The binder covers a surface of a bacterial YbgC/FadM family acyl-CoA thioesterase where an exposed strand edge runs beside a helix and a cluster of tyrosines. An 82-residue minibinder, it pairs its fourth strand with that edge and lays two helices alongside. All structures and binding effects described here are computed, not measured.

Target sequence: MTAAIQFPASSSWYRHYVSYGETDTMGVLYYAEYLHIFERARSFFIREHGMSYAEVERRGIILPVREAQCRYRVPVRFDDEILVHVGITRWNRASMLFGYEVMNHDRTVLHATGMTEHAAVDATGRPVRVPDWLRELFA

Starting binder: HLTVSSIETTETVEPNGSRRIEKVIQVNGGTLIVVLELEVDENGEKEYTLNLRWDDGISIDDAFEVLARSDELVEIIEDALQ

Folding the sequences together gives this model.
Amino acid sequence: MTAAIQFPASSSWYRHYVSYGETDTMGVLYYAEYLHIFERARSFFIREHGMSYAEVERRGIILPVREAQCRYRVPVRFDDEILVHVGITRWNRASMLFGYEVMNHDRTVLHATGMTEHAAVDATGRPVRVPDWLRELFA
Amino acid sequence: HLTVSSIETTETVEPNGSRRIEKVIQVNGGTLIVVLELEVDENGEKEYTLNLRWDDGISIDDAFEVLARSDELVEIIEDALQ
Repeated sequence: MTAAIQFPASSSWYRHYVSYGETDTMGVLYYAEYLHIFERARSFFIREHGMSYAEVERRGIILPVREAQCRYRVPVRFDDEILVHVGITRWNRASMLFGYEVMNHDRTVLHATGMTEHAAVDATGRPVRVPDWLRELFA
Repeated sequence: HLTVSSIETTETVEPNGSRRIEKVIQVNGGTLIVVLELEVDENGEKEYTLNLRWDDGISIDDAFEVLARSDELVEIIEDALQ
């Protein structure tokens, strides 16, 4: 029994159509592709809040992934339309966590859930506090 | 390209069929830890969880490349997703 992710009001829904290139020979979405889809969902989320990863980096903050998790329940197949619920589920001093729920097109089937943890570092790779402007932007 | 220098695998299997596989992988960029967990509920339904953690300096793409070379993990994950 998996606990539901508590998404903040600022969360987003990213739509994705599964292509042949993302599936194995039996038409099932390859397990590693979920993590690439999460990355696309994060990029969508950030842009919906008026920002881009490039702009965050220009402001001196790099957000590398240091941990990723995916829980697989119901396979996604070629040509499926999926909706990825994405949002920041926890703020730490020097990191933040994104949560993900992969749903079918009408949000009645939970295909998978996920998490990524992003460290906040400066241009030299040294850990830094998550700046207030970033927290406020995605609050 | 990461070069793998060692892999330590630990596996636990429960009577109900649940299992946990942990791989601690040493590479030229540090350590990659991979945990695959299969949970079987009372109805016989399966849930797979893949958790990946790695040292600073290892990219997510490089981590996936190392994972793709583990025939054991690929087989278990793909079987579950069919």

Each design mutates the baseline, the best binder so far, which stays in place unless a design improves on it.

The first design makes Glu47Phe, Tyr48Leu and Leu50Gly in the pairing strand, where the original residues meet target Thr2 and Arg73, Tyr72, and Tyr31, respectively. These mutations are expected to lower affinity. Backbone pairing survives and Phe47 rests on target Arg71, but the salt bridge to Arg73 and position 50's packing against Tyr31 disappear. Either loss could be responsible.

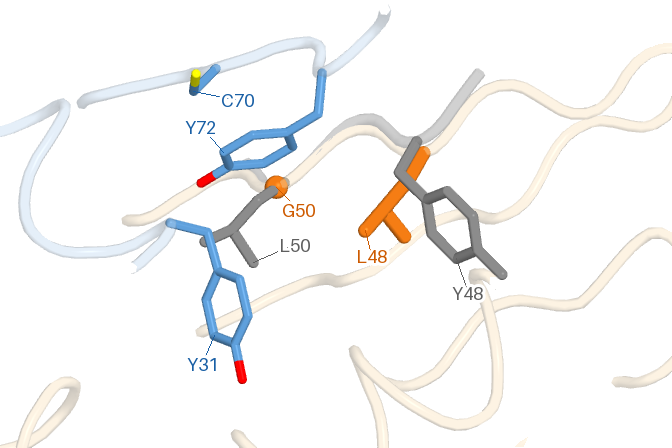
Leu50Gly and Tyr48Leu, with old side chains in gray, new in orange, and target Tyr31, Cys70 and Tyr72 in blue. Dashes in these pictures mark polar contacts in a single prediction; a bond that most other predictions lack is treated as absent in the text.

Trp54Ala replaces a strand residue lying against target Val65 and Arg66, while Gln82Leu alters the loosely engaged terminus. With both in the sequence, predicted affinity is about unchanged. Ala54 keeps the backbone bond to target Arg66, and Leu82 meets target Met26. The tryptophan ring may be dispensable, or its loss may be offset.

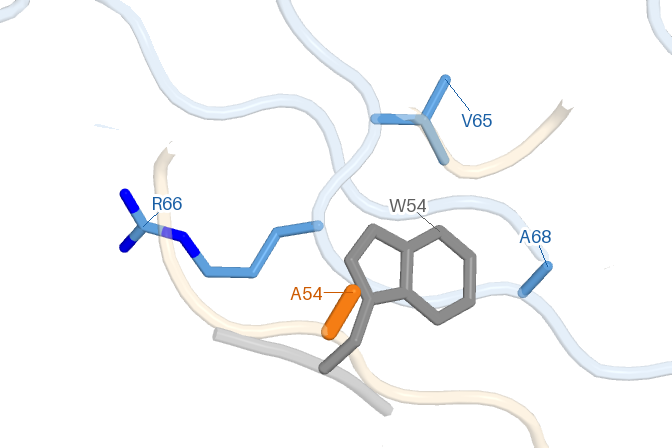
Trp54Ala beside target Val65, Arg66 and Ala68.

Leu52Phe changes a residue backbone-paired with target Ala68, and Glu78Trp a second-helix residue near target Tyr30 and Asp24. Relative to the baseline, modelled binding deteriorates. Phe52 adds contact with target Leu35 and Ala68, and Trp78 with Asp24 and Met26. Extra contact is no guarantee of better fit, and these rings may be too bulky.

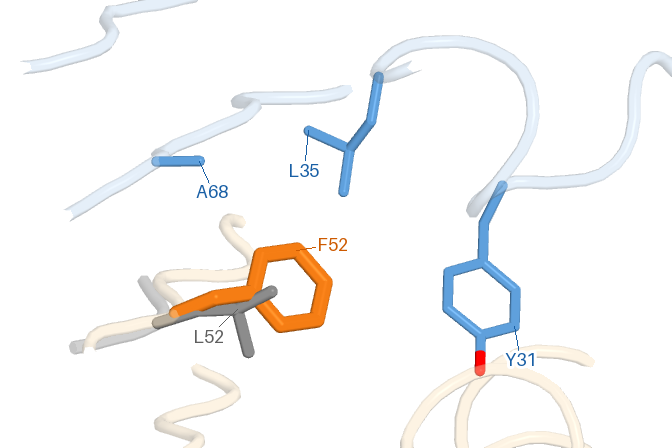
Leu52Phe beside target Tyr31, Leu35 and Ala68.

Next come Lys46Ala, Leu50Glu and Phe64Val. Lys46 has no stable partner, Leu50 touches target Tyr31, and Phe64, in the first helix, covers target Leu35 and His36. When these are applied, binding is predicted to weaken. Glu50 hydrogen-bonds to target Tyr72, and Val64 touches Ala32 and Leu35. That bond may not repay the cost of stripping water from a carboxylate.

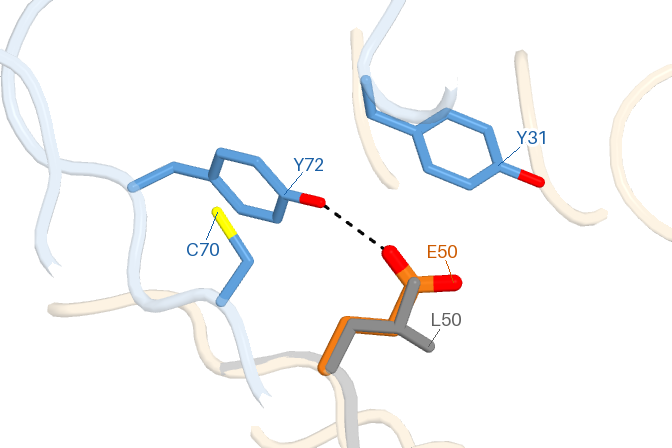
Leu50Glu beside target Tyr31, Cys70 and Tyr72.

Ile60Tyr in the first helix and Ser70Leu in the following loop alter residues without lasting target contacts, while Phe64Ile revisits the position over target Leu35 and His36. The computed verdict is strongly beneficial, and all three enter the baseline. Tyr60 lies against target Leu35, Glu39, Arg42, Val65 and Thr116 and hydrogen-bonds to the Leu35 backbone. Ile64 adds target Ala32, while Leu70 only grazes Tyr31. A ring bridging the target's helix and strands, anchored by its hydroxyl, is the likeliest explanation, though it is not tested alone.

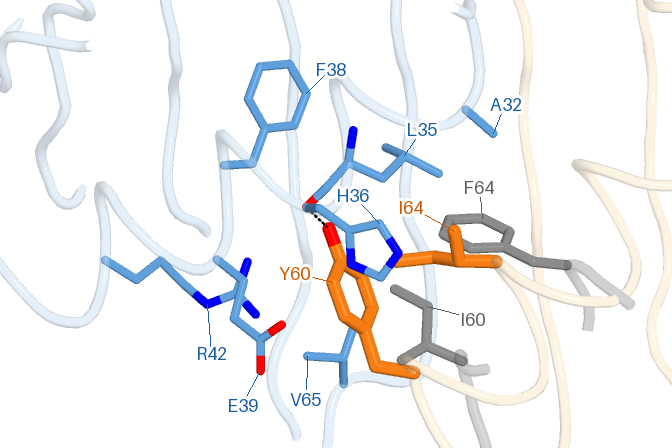
Ile60Tyr and Phe64Ile among target Leu35, His36, Glu39, Arg42 and Val65.

Leu50Tyr, Arg53Val and Leu81Ile change residues that respectively touch target Tyr31, skim Arg66 and Glu67, and rest on Tyr72 and Pro75. This variant is predicted to bind on par with the baseline. Tyr50 bonds to the backbone of target Tyr31 and reaches Leu35, Cys70 and Tyr72, while Val53 meets target Glu67 and Ile81 shifts to Val28. Position 50 apparently has room for a ring.

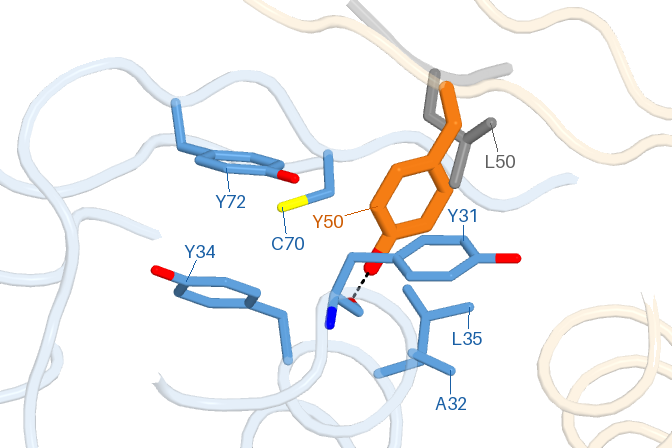
Leu50Tyr among target Tyr31, Leu35, Cys70 and Tyr72.

Leu50Val and Val74Asn alter two neighbors of target Tyr31, and Tyr60Asn replaces the bridging ring. Together they are expected to lower affinity sharply. Val50 and Asn74 still touch Tyr31, but Asn60 retains only target Val65, and binder Trp54 loses packing along the target strand. Asparagine is probably too short to fill the tyrosine's site.

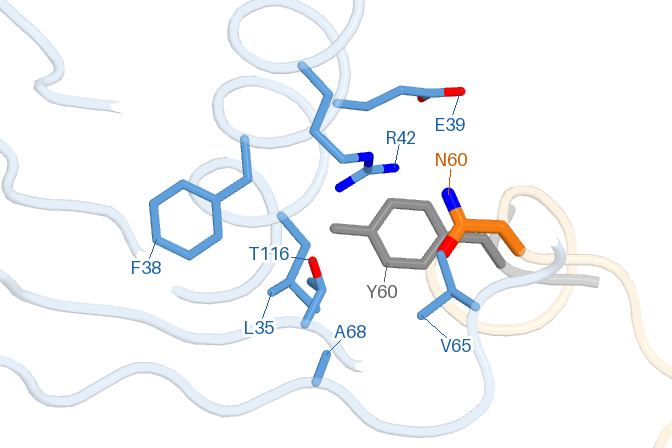
Tyr60Asn with target Leu35, Glu39, Arg42 and Val65.

Tyr48Asp changes a residue backbone-paired with target Tyr72, and Tyr60Ser swaps the ring lying between target Leu35 and Val65. Once both are in place, predicted affinity is lower. Asp48 preserves the pairing, whereas Ser60 scarcely reaches Val65. A hydroxyl seems of little use here without the ring that positions it.

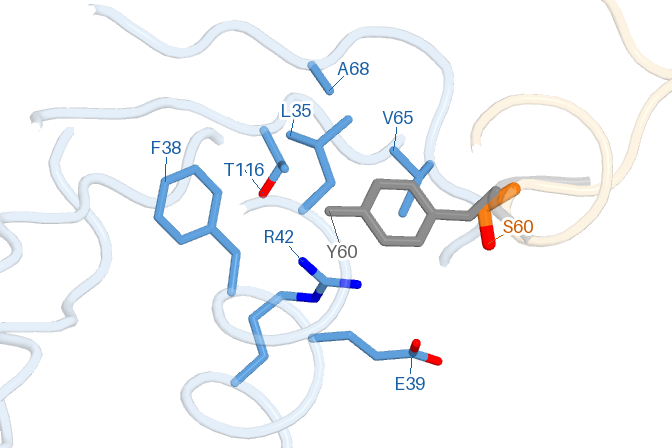
Tyr60Ser with target Leu35, Glu39, Arg42 and Val65.

Leu52Gln, Arg53Lys and Val74Ala affect residues lying by target Leu35, Glu67 and Tyr31, respectively. Against the baseline, modelled binding holds roughly steady. Gln52 gives up Leu35 but keeps its backbone bond, Lys53 leans on target Glu67, and Ala74 touches target Tyr30 and Tyr31. Backbone pairing may matter more than a hydrophobic side chain at position 52.

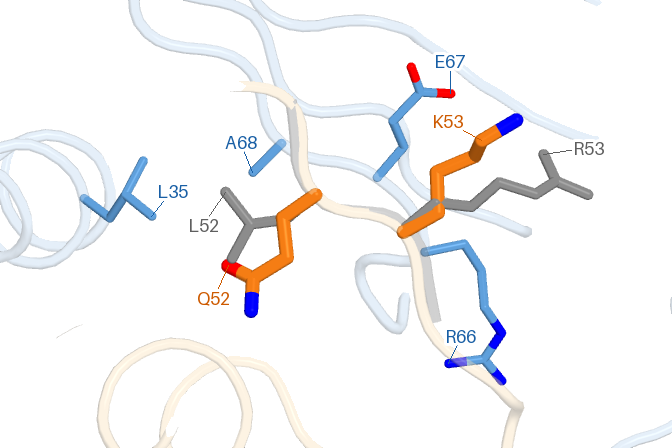
Leu52Gln and Arg53Lys beside target Leu35, Arg66, Glu67 and Ala68.

Thr49Asp and Leu52Tyr replace strand residues touching target Gln69 and Leu35, and Leu70Thr changes one that brushes Tyr31. With these applied, computed binding weakens greatly. Asp49 gains a salt bridge to target Arg71 and Tyr52 a hydrogen bond to target Tyr72, yet binder Trp54 loses packing on target Arg66 through Ala68. As with phenylalanine, a ring at 52 may crowd the interface.

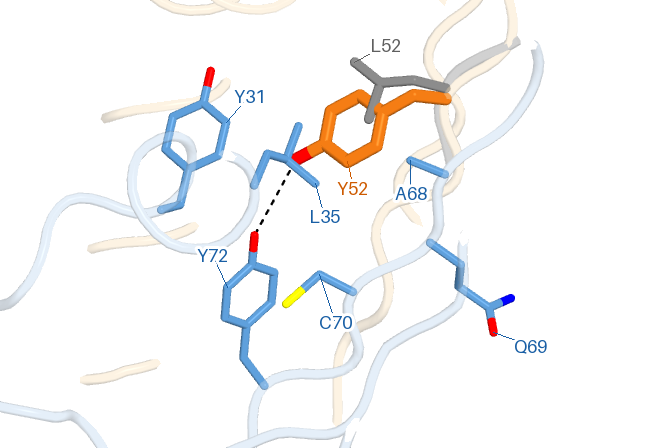
Leu52Tyr among target Leu35, Ala68 and Tyr72.

Asp71Glu and Val74Ala both lie in the second helix, where Asp71 has no regular partner and Val74 touches target Tyr31. The predicted effect is beneficial, and both join the baseline. Ala74 contacts target Tyr30 and Tyr31, while Glu71 only skims Tyr30. Binder Ala68 and Leu70 gain backbone hydrogen bonds to these tyrosines, and binder Leu73 settles against Tyr31. A smaller residue may let the helix approach more closely, but Val74Ala brought no net gain with its earlier companions, so it cannot take sole credit.

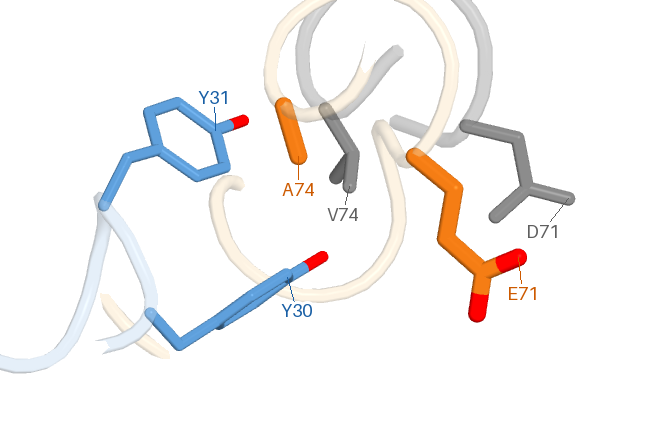
Val74Ala and Asp71Glu beside target Tyr30 and Tyr31.

Leu50Ile reshapes a side chain against target Tyr31 and Tyr72, while Leu70Phe changes a residue whose backbone bonds to Tyr31. This variant is expected to bind about as well as the baseline. Those contacts all persist, plausibly because isoleucine is similarly hydrophobic and a backbone bond can tolerate different side chains.

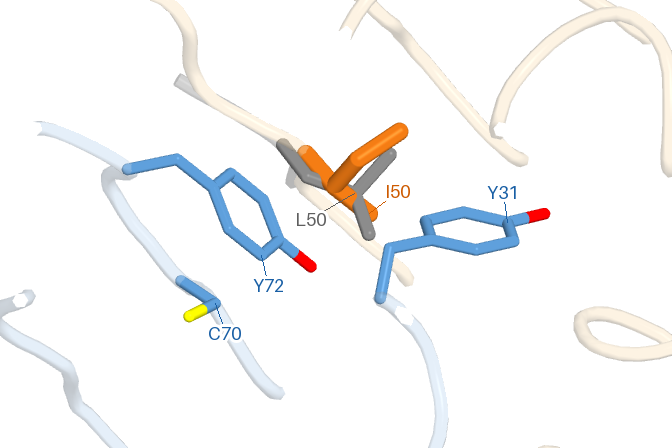
Leu50Ile beside target Tyr31, Cys70 and Tyr72.

Asp56Trp, Tyr60Leu and Leu73Trp replace a loop residue salt-bridged to target Arg66, the bridging ring, and a neighbor of target Tyr31. They are expected to reduce affinity greatly. Trp56 trades the salt bridge for contact with target Gly125, while Leu60 and Trp73 make only glancing contacts. Hydrophobicity alone seems insufficient at 60, although all three mutations may contribute.

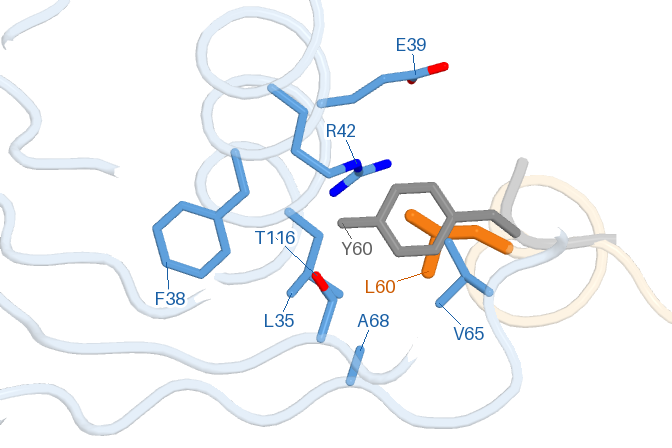
Tyr60Leu with target Leu35, Arg42, Val65 and Ala68.

Glu39Ile changes the binder's own Glu39, in its third strand and without a steady partner, while Asn51Leu replaces a residue hydrogen-bonded to target Gln69. With both present, predicted affinity is essentially unchanged. Ile39 remains unengaged and Leu51 hardly meets the target, suggesting that this hydrogen bond is worth little.

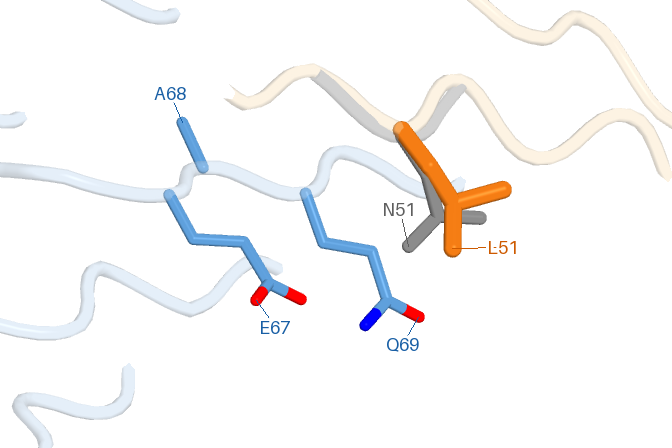
Asn51Leu beside target Glu67, Ala68 and Gln69.

Thr49Glu, Ala68Tyr and Ile77Leu alter binder residues contacting target Gln69 and Arg71, Tyr30, and Tyr31 and Tyr72, respectively. Modelled binding stays level with the baseline. Glu49 forms a salt bridge with target Arg71, Tyr68 hydrogen-bonds to target Glu33, and Leu77 keeps the same partners. The new polar contacts may merely replace interactions with water.

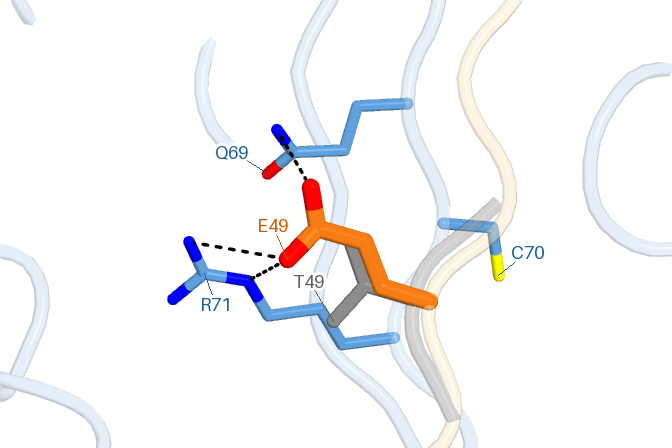
Thr49Glu beside target Gln69, Cys70 and Arg71.

Ile64Arg and Leu67Val change first-helix residues, the former on target Leu35 and His36, the latter on Tyr31 and Ala32. When they are applied, predicted binding remains much the same. Arg64 keeps its packing and adds a salt bridge to target Glu39, but Val67 loses target Ala32 and binder Tyr60 loses target Arg42. Gains and losses may cancel.

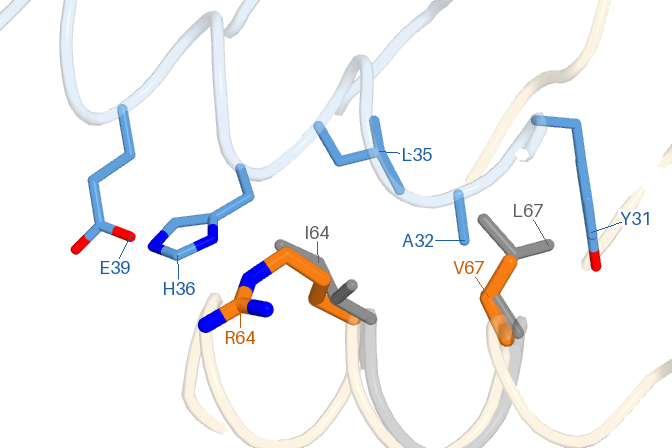
Ile64Arg and Leu67Val with target Tyr31, Ala32, Leu35, His36 and Glu39.

Tyr60Lys and Ile64Ser replace two side chains that share contact with target Leu35. The computed verdict is strongly detrimental. Lys60 pairs with target Glu39 and touches Val65, while Ser64 hardly reaches the target helix. A salt bridge apparently cannot replace the packing lost at the two positions.

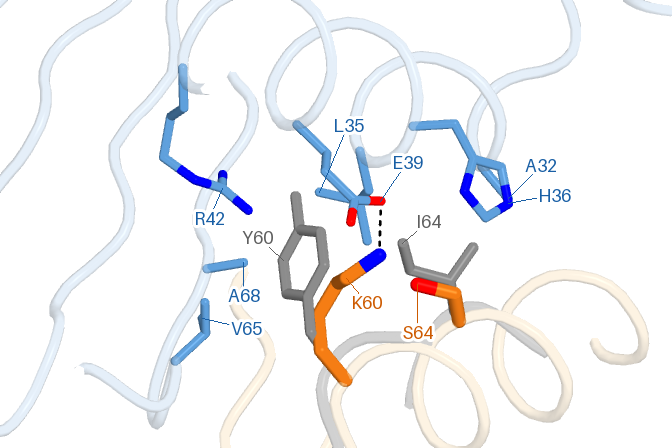
Tyr60Lys and Ile64Ser with target Leu35, His36, Glu39 and Val65.

Thr49Ser trims a residue on target Gln69 and Arg71, and Asp61Lys reverses a negative charge near target Glu39. This variant is predicted to bind comparably to the baseline. Ser49 retains Arg71, and Lys61 finds no stable partner, so the repulsion it removes is probably mild.

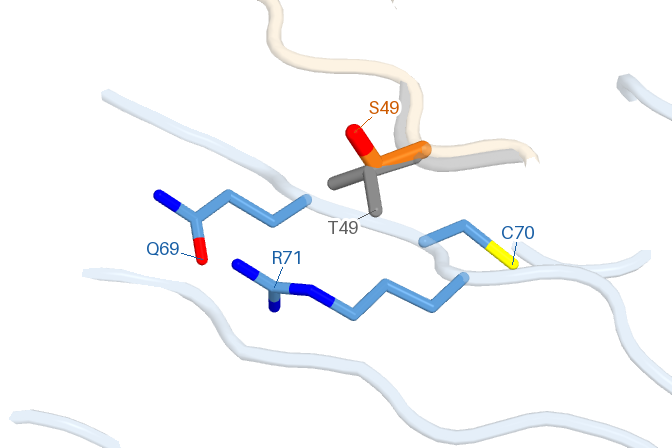
Thr49Ser beside target Gln69, Cys70 and Arg71.

The best design overall carries Ile60Tyr, Phe64Ile, Ser70Leu, Asp71Glu and Val74Ala. It is predicted to bind far better than the start, with a confidently modelled interface.

Final binder: HLTVSSIETTETVEPNGSRRIEKVIQVNGGTLIVVLELEVDENGEKEYTLNLRWDDGISYDDAIEVLARLEELAEIIEDALQ

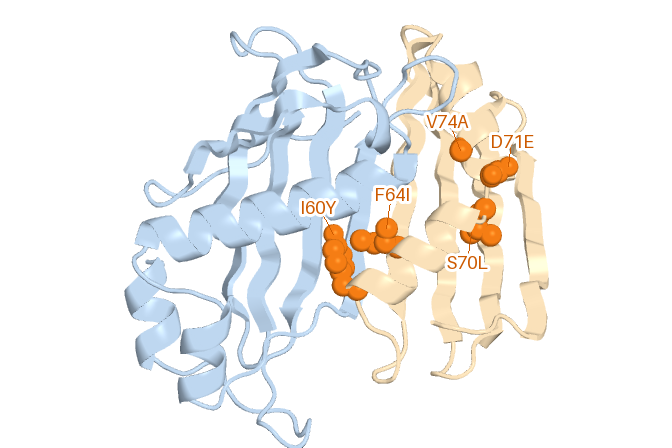
The final complex, with the target pale blue, the binder pale orange, and side chains that differ from the start as orange spheres.

For this target, the predictions favor a binder strand whose positions 48, 50, 52 and 54 pair through their backbones with target Tyr72, Cys70, Ala68 and Arg66. Position 50 suits leucine, isoleucine or tyrosine against target Tyr31, and position 52 accepts leucine or glutamine. Above all they favor tyrosine at 60, since every design replacing it fares worse, supported at 64 by a side chain that reaches target Leu35 and His36. Alanine at 74, together with glutamate at 71, suits a close fit around target Tyr30 and Tyr31.

Because mutations come in groups, the warnings are inferences too: avoid glycine or glutamate at 50, aromatic rings at 52, and shrinking 60 or 64. Added salt bridges bring no predicted net gain in these designs, so preserving backbone pairing and well-fitted packing comes first.